# Engineering a Minibinder Against a YdeI/OmpD-like Protein

The target is a bacteriocin resistance YdeI/OmpD-like protein, or possibly one domain of it. Its binding site combines helical surface with loops near both ends of the chain.

Target sequence: MPSKNISEGVVHRLPNDLRKTLLADENTLELWENITPLARNEWICWVEDAKREDTRLKRINRVSSDLKAGKRRPCCWPGCPHRKK

Starting binder, 65 residues: SMSEEELRAEAKLVIDEIMAGKPSRAEVERGLRHYKALLRKTDDPESIKLLRFIIEALEEWLAEN

Backbone model:
């Protein structure tokens, strides 16, 4: 399969910086492809919600580490109790 | 593709994770609005079913809390 066919979210497209991180780690990419489209949408939304670039980069790295720890989704709505973590 | 039973199990995992955060009623209401908005934008049958199960569970929680 061409590498450019990485699964995206329900309504959110995959931003280039997150795409690069997923492509850089085959184990992370496999985990990403095995979660639901809804879960992928939540991860993208959470990354995009960061106001500061350093926070965004930390969240991108957390997608990889959290997926490897078995976490399937963050939370991406205002007031979600997991958003502040 | 996921069966209906697998989708219900996935919805339960979503709900269990939300409730582990000990949300206020207002936070659950915000989540319900979020999932309903996604349902209106979604054309994937598996995602539609999953969203309906999540919405159902959140509505049930709100009726009891």

Initially, the binder's first helix meets target R72, R73 and W77, its second meets target V11, E42 and W77, and its third rests on target L38. Each mutant is compared with the working design, the best sequence so far. All structures and binding effects here are computed, not measured.

## 1. I18E

Should the binder carry I18E, its predicted affinity falls. Binder I18, in helix 1, lies against target W77, whereas the mutant cannot be placed reliably on the target. A charged carboxylate is probably a poor replacement for a hydrocarbon beside this aromatic ring. I18 stays.

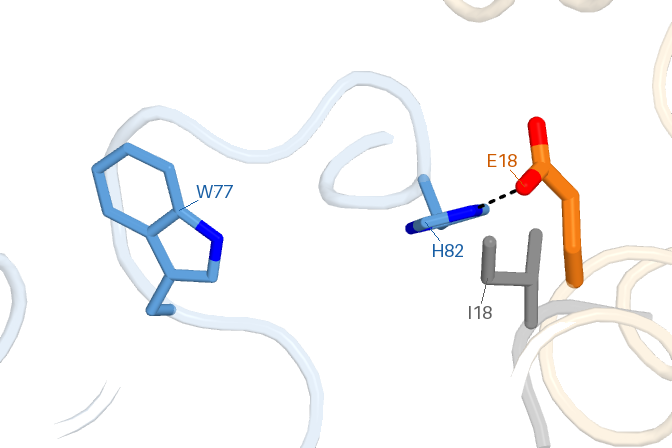
I18E near target W77 and H82, with the old side chain gray, the new one orange and target residues blue. Throughout, dashed lines are the polar contacts of just the one model drawn; the text goes by what most predictions agree on, which may be fewer bonds.

## 2. R30Y

With R30Y, modelled binding stays about where it was. Binder R30, in helix 2, only grazes target W77, P78 and G79, while tyrosine settles against P78. Aromatic rings often pair well with proline, but this contact brings no clear benefit, and R30 is retained.

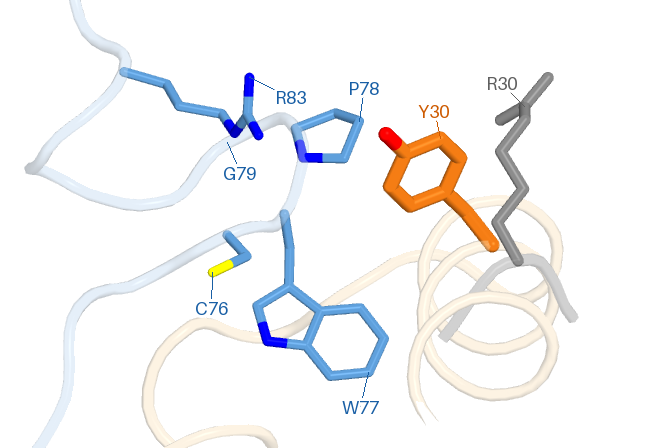
R30Y beside target W77, P78 and G79.

## 3. Y35F

Here Y35F keeps predicted binding roughly steady. Removing the hydroxyl loosens this helix 2 residue's contact with target W77. Binder H34 gains packing against target E42, while binder L38 loses target V11. These changes may offset one another, and the substitution is not adopted.

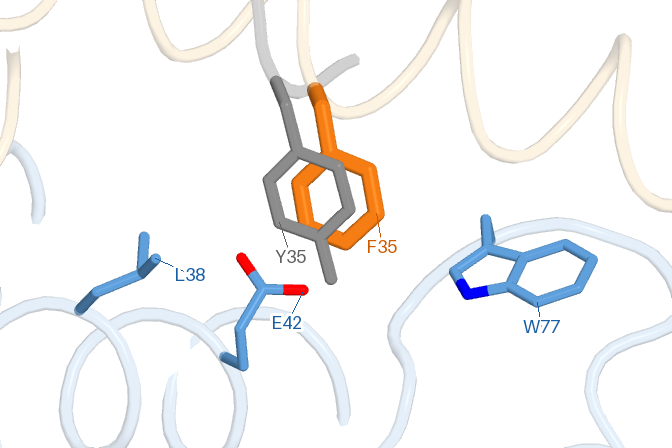
Y35F with target L38, E42 and W77.

## 4. I18L

If I18L is tested, it is expected to come out about level with the working design. The binder shifts, but leucine rests against target W77 as isoleucine does. Together with I18E, this suggests that hydrophobic character matters more here than exact shape. The working design is unchanged.

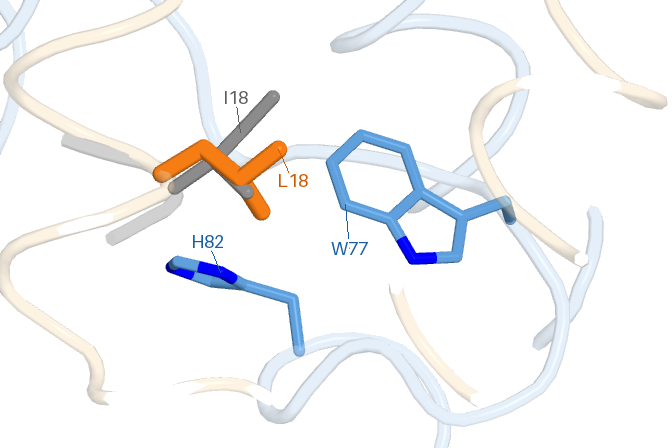
I18L near target W77 and H82.

## 5. S47T and L50D

Between the S47T/L50D mutant and the working design, the predicted advantage goes to the working design. In helix 3, binder S47 skims target V10 and P37, and binder L50 leans on target L38. The mutant has no dependable binding orientation. Replacing a hydrophobic contact with a charge may be costly in this setting, but the pair does not separate the two effects. It is set aside.

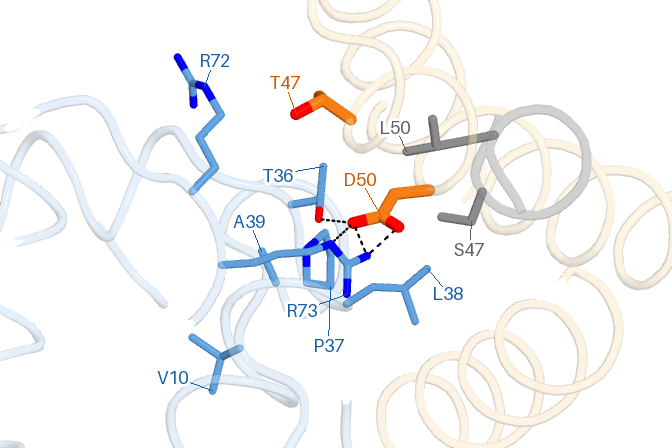
S47T and L50D among target V10, T36, P37, L38 and R73.

## 6. E10D and G31A

The computed consequence of E10D with G31A is a loss of binding. Binder E10 touches target T36 and forms salt bridges with R72 and R73, while binder G31 just reaches target W77. One substitution shortens an acid and the other adds a methyl group. With no trustworthy model of the complex, neither can be singled out, and the pair is dropped.

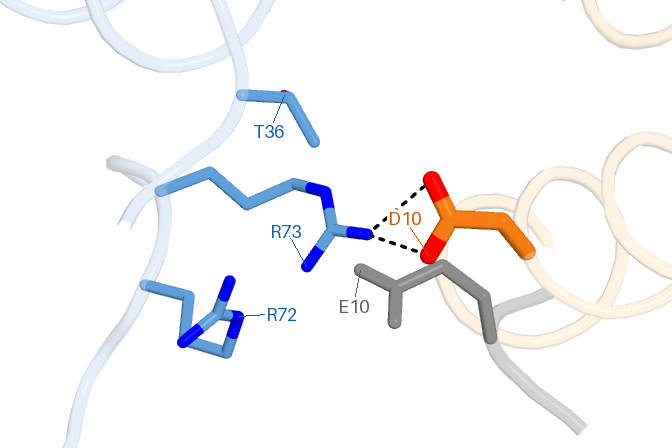
E10D with target T36, R72 and R73.

## 7. V14Y

Should the binder carry V14Y, its predicted affinity rises. Both side chains lie against target R73, but tyrosine offers a broad ring of the kind that suits arginine. The binder also shifts: its R30 hydrogen-bonds to the backbone of target G79, and its H34 meets target P78, although its K41 leaves target V11. The gain may come from the ring, the repositioning or both. V14Y enters the working design.

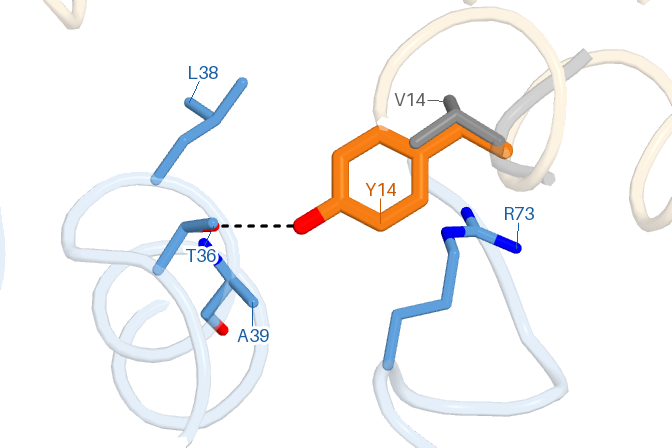
V14Y with target T36, L38, A39 and R73.

## 8. V28R and L38P

When it comes to V28R with L38P, modelled binding gets far worse. Binder V28 lightly contacts target W77, and binder L38 sits against target V11. The mutant finds no convincing placement. Proline lacks the amide hydrogen needed within a helix and may disrupt helix 2, though the bulky, charged arginine could also contribute. Both are discarded.

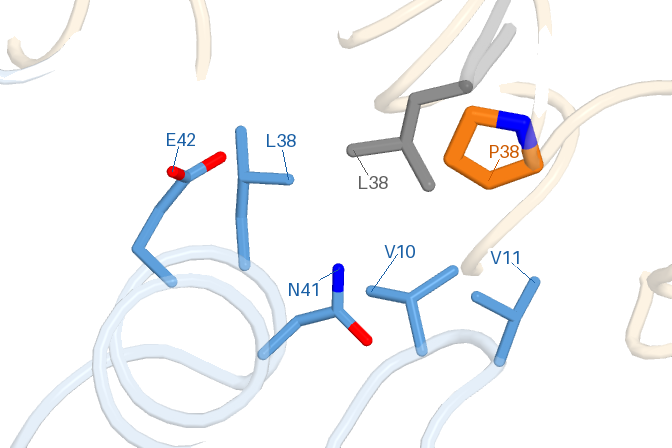
Binder L38P near target V10, V11, N41 and E42.

## 9. G31A

Here G31A alone sharply lowers predicted binding. Binder G31 makes glancing contact with target W77, P78 and G79, and alanine leaves the binding orientation uncertain. Although alanine usually favors helices, the absence of a side chain probably lets this target loop approach helix 2 closely. Glycine stays.

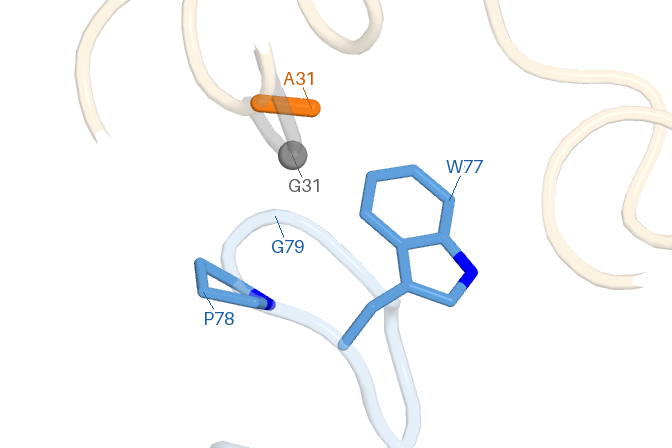
G31A beside target W77, P78 and G79.

## 10. E17W

If E17W is tested, it is predicted to roughly match the working design. Binder E17 only brushes target R73. Tryptophan reaches target E42, R73, P74 and W77 and hydrogen-bonds to the P74 backbone. However, binder E10 loses its salt bridge to target R72, and binder L58 loses target W77. The new contacts apparently just repay those losses, so E17 remains.

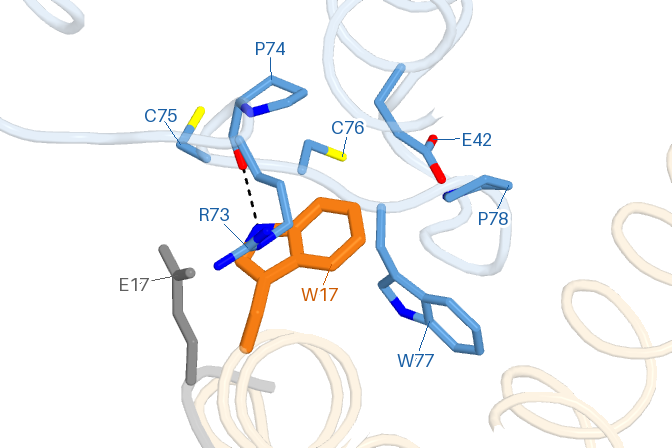
E17W among target E42, R73, P74 and W77.

## 11. S47T

S47T versus the working design gives a predicted advantage to the mutant. Threonine keeps the hydroxyl and adds a methyl group, turning a marginal contact with target V10 into packing. Binder L38 also reaches target V10, and binder K41 regains target V11. A closer fit against these two valines plausibly explains the gain. S47T is carried forward with V14Y.

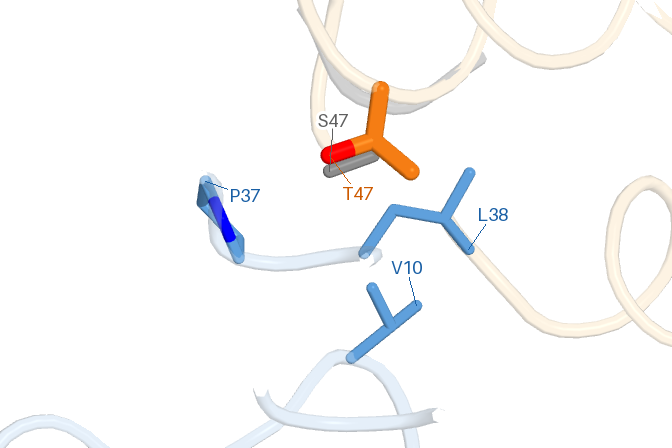
S47T with target V10, P37 and L38.

## 12. E27G

For complex formation, E27G means a predicted loss. Binder E27, in helix 2, hydrogen-bonds to target W77 and lies along W77, G79, C80 and P81. Glycine keeps only faint contact with W77 and G79. Binder Y14 gains target L38, but binder T42 and L58 lose contacts. Lost surface and a more flexible helix may both matter, and E27 is kept.

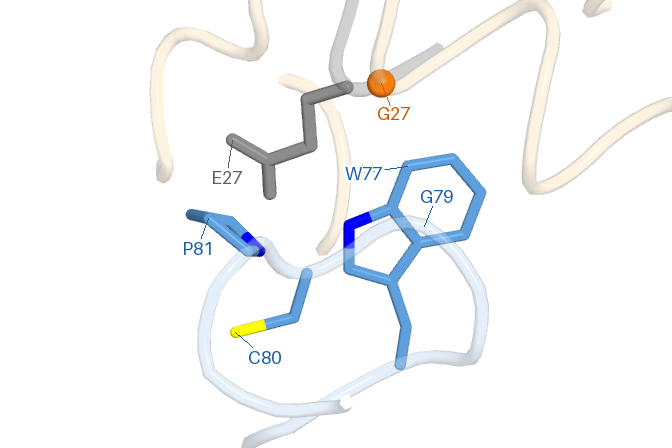
E27G beside target W77, G79, C80 and P81.

## 13. E27K and L50N

Should the binder carry E27K and L50N, its computed affinity falls steeply. The first reverses a charge beside the target's W77 loop, and the second puts a polar amide where leucine meets target L38. No reliable complex emerges, so the damage cannot be assigned to either. Neither is retained.

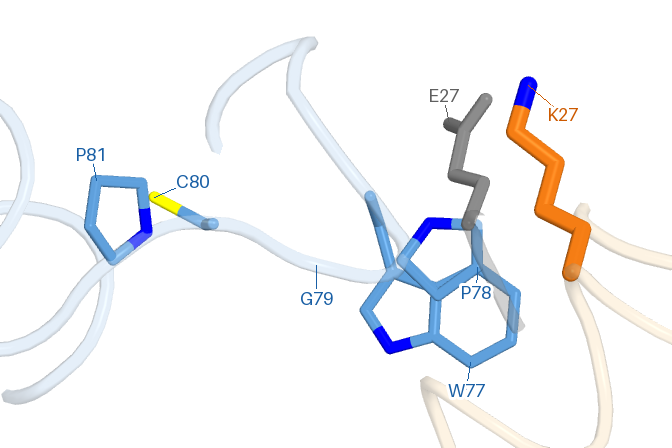
E27K beside the target segment from W77 to P81.

## 14. E10D and L50D

With E10D and L50D together, predicted binding gets better. Binder D10 preserves the salt bridges to target R72 and R73 and adds packing against R72. Binder D50 still touches target L38, as leucine does, but also hydrogen-bonds to target T36 and forms a salt bridge with R73.

Elsewhere, binder Y14 and I18 reach target C75 and binder E17 pairs with target K71, while binder E27 releases target W77 and G79. Better charge pairing with this basic patch is a likely explanation, and both substitutions are adopted. Each appears in an unfavorable pair earlier, in mutants 5 and 6, which suggests that their value depends on the surrounding sequence.

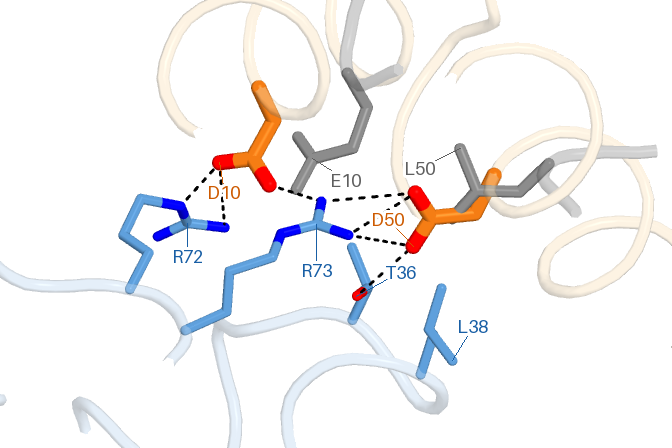
E10D and L50D with target T36, L38, R72 and R73.

## 15. D10G

Here D10G lowers modelled binding. Glycine gives up the salt bridges to target R72 and R73, keeping only a slight touch on R73. New hydrogen bonds from binder Y14 to the target P74 backbone and from binder E17 to target H82 apparently fail to compensate. D10 stays.

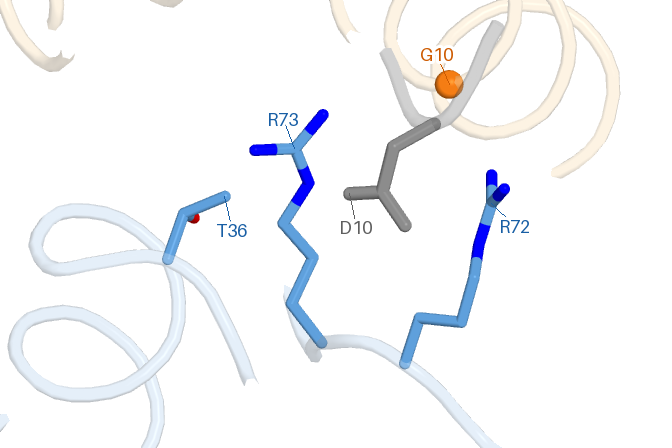
D10G with target T36, R72 and R73.

## 16. D50L

If the reversion D50L is tested, it is expected to come out far behind the working design. Leucine still meets target L38 but cannot make the polar bonds to T36 and R73. Binder E27 recovers its earlier contacts, while binder D10 loses packing against target R72, Y14 loses target C75, and E17 loses target K71. This single change shows that D50 matters greatly in the present sequence, perhaps by setting the binder's position. It is retained.

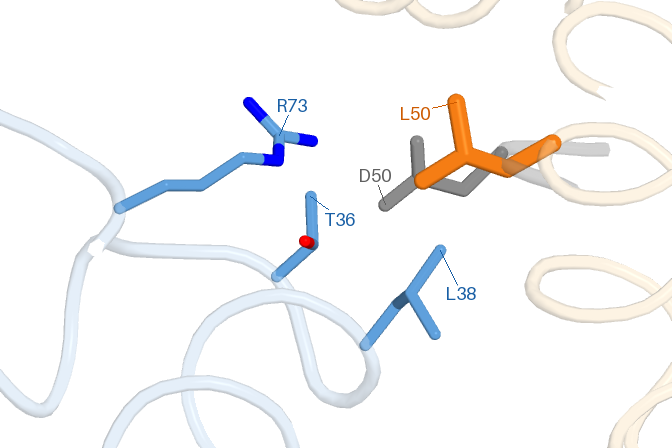
D50L with target T36, L38 and R73.

## 17. L38N

Comparing L38N with the working design, the predicted advantage lies with the working design. Binder L38 covers target V11, whereas asparagine merely grazes target E42. Binder I18 also trades target C75 for P81. A small polar amide probably suits the valine surface less well, so leucine remains.

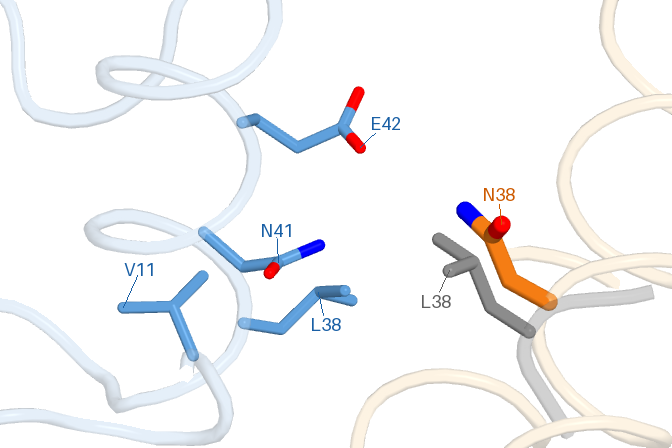
Binder L38N near target V11, L38, N41 and E42.

## 18. E17K

The computed consequence of E17K is a large loss of binding. Binder E17 forms a salt bridge with target K71, while lysine instead hydrogen-bonds to the backbone of target G9, in another loop. Tryptophan is tolerated in mutant 10, before that bridge forms, so the penalty may reflect both the broken bridge and repulsion from the basic patch. The substitution is rejected.

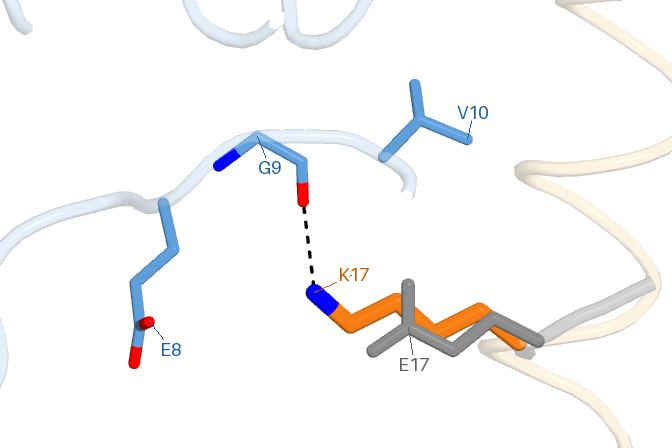
E17K near target E8, G9 and V10, with the old binder superimposed on the new pose.

## The final design and what the target wants

The best design is mutant 14, which carries E10D, V14Y, S47T and L50D. It is predicted to bind far better than the starting binder, and its interface is modelled with confidence.

Final sequence: SMSEEELRADAKLYIDEIMAGKPSRAEVERGLRHYKALLRKTDDPETIKDLRFIIEALEEWLAEN

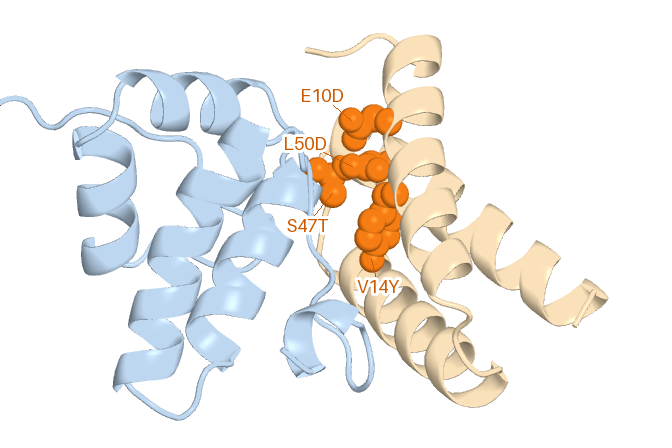
The final complex, with the target pale blue, the binder pale orange and side chains that differ from the start as orange spheres.

The predictions favor acidic side chains facing target K71, R72 and R73, supplied by binder D10, E17 and D50. Aspartate at position 50 is favored in the company of D10, Y14 and T47, and may not transfer to other sequences. At position 10, an acid is preferred to glycine, but no comparison isolates a benefit of aspartate over glutamate.

Around target W77, the models favor tyrosine at binder position 14, which also lies against target R73, a hydrophobic residue at 18 and glycine at 31. Binder R30, H34 and Y35 add hydrogen bonds to target P78, E42 and W77 respectively, while binder E27 finishes paired with target K84. Nonpolar contacts complete the interface: binder T47 against target V10, binder L38 and K41 against target V11, and binder L51 against target L38.

The predictions argue against a positive charge at binder position 17, an acid at 18, added bulk at 31, glycine at 10 or 27, and a small polar residue, or probably proline, at 38.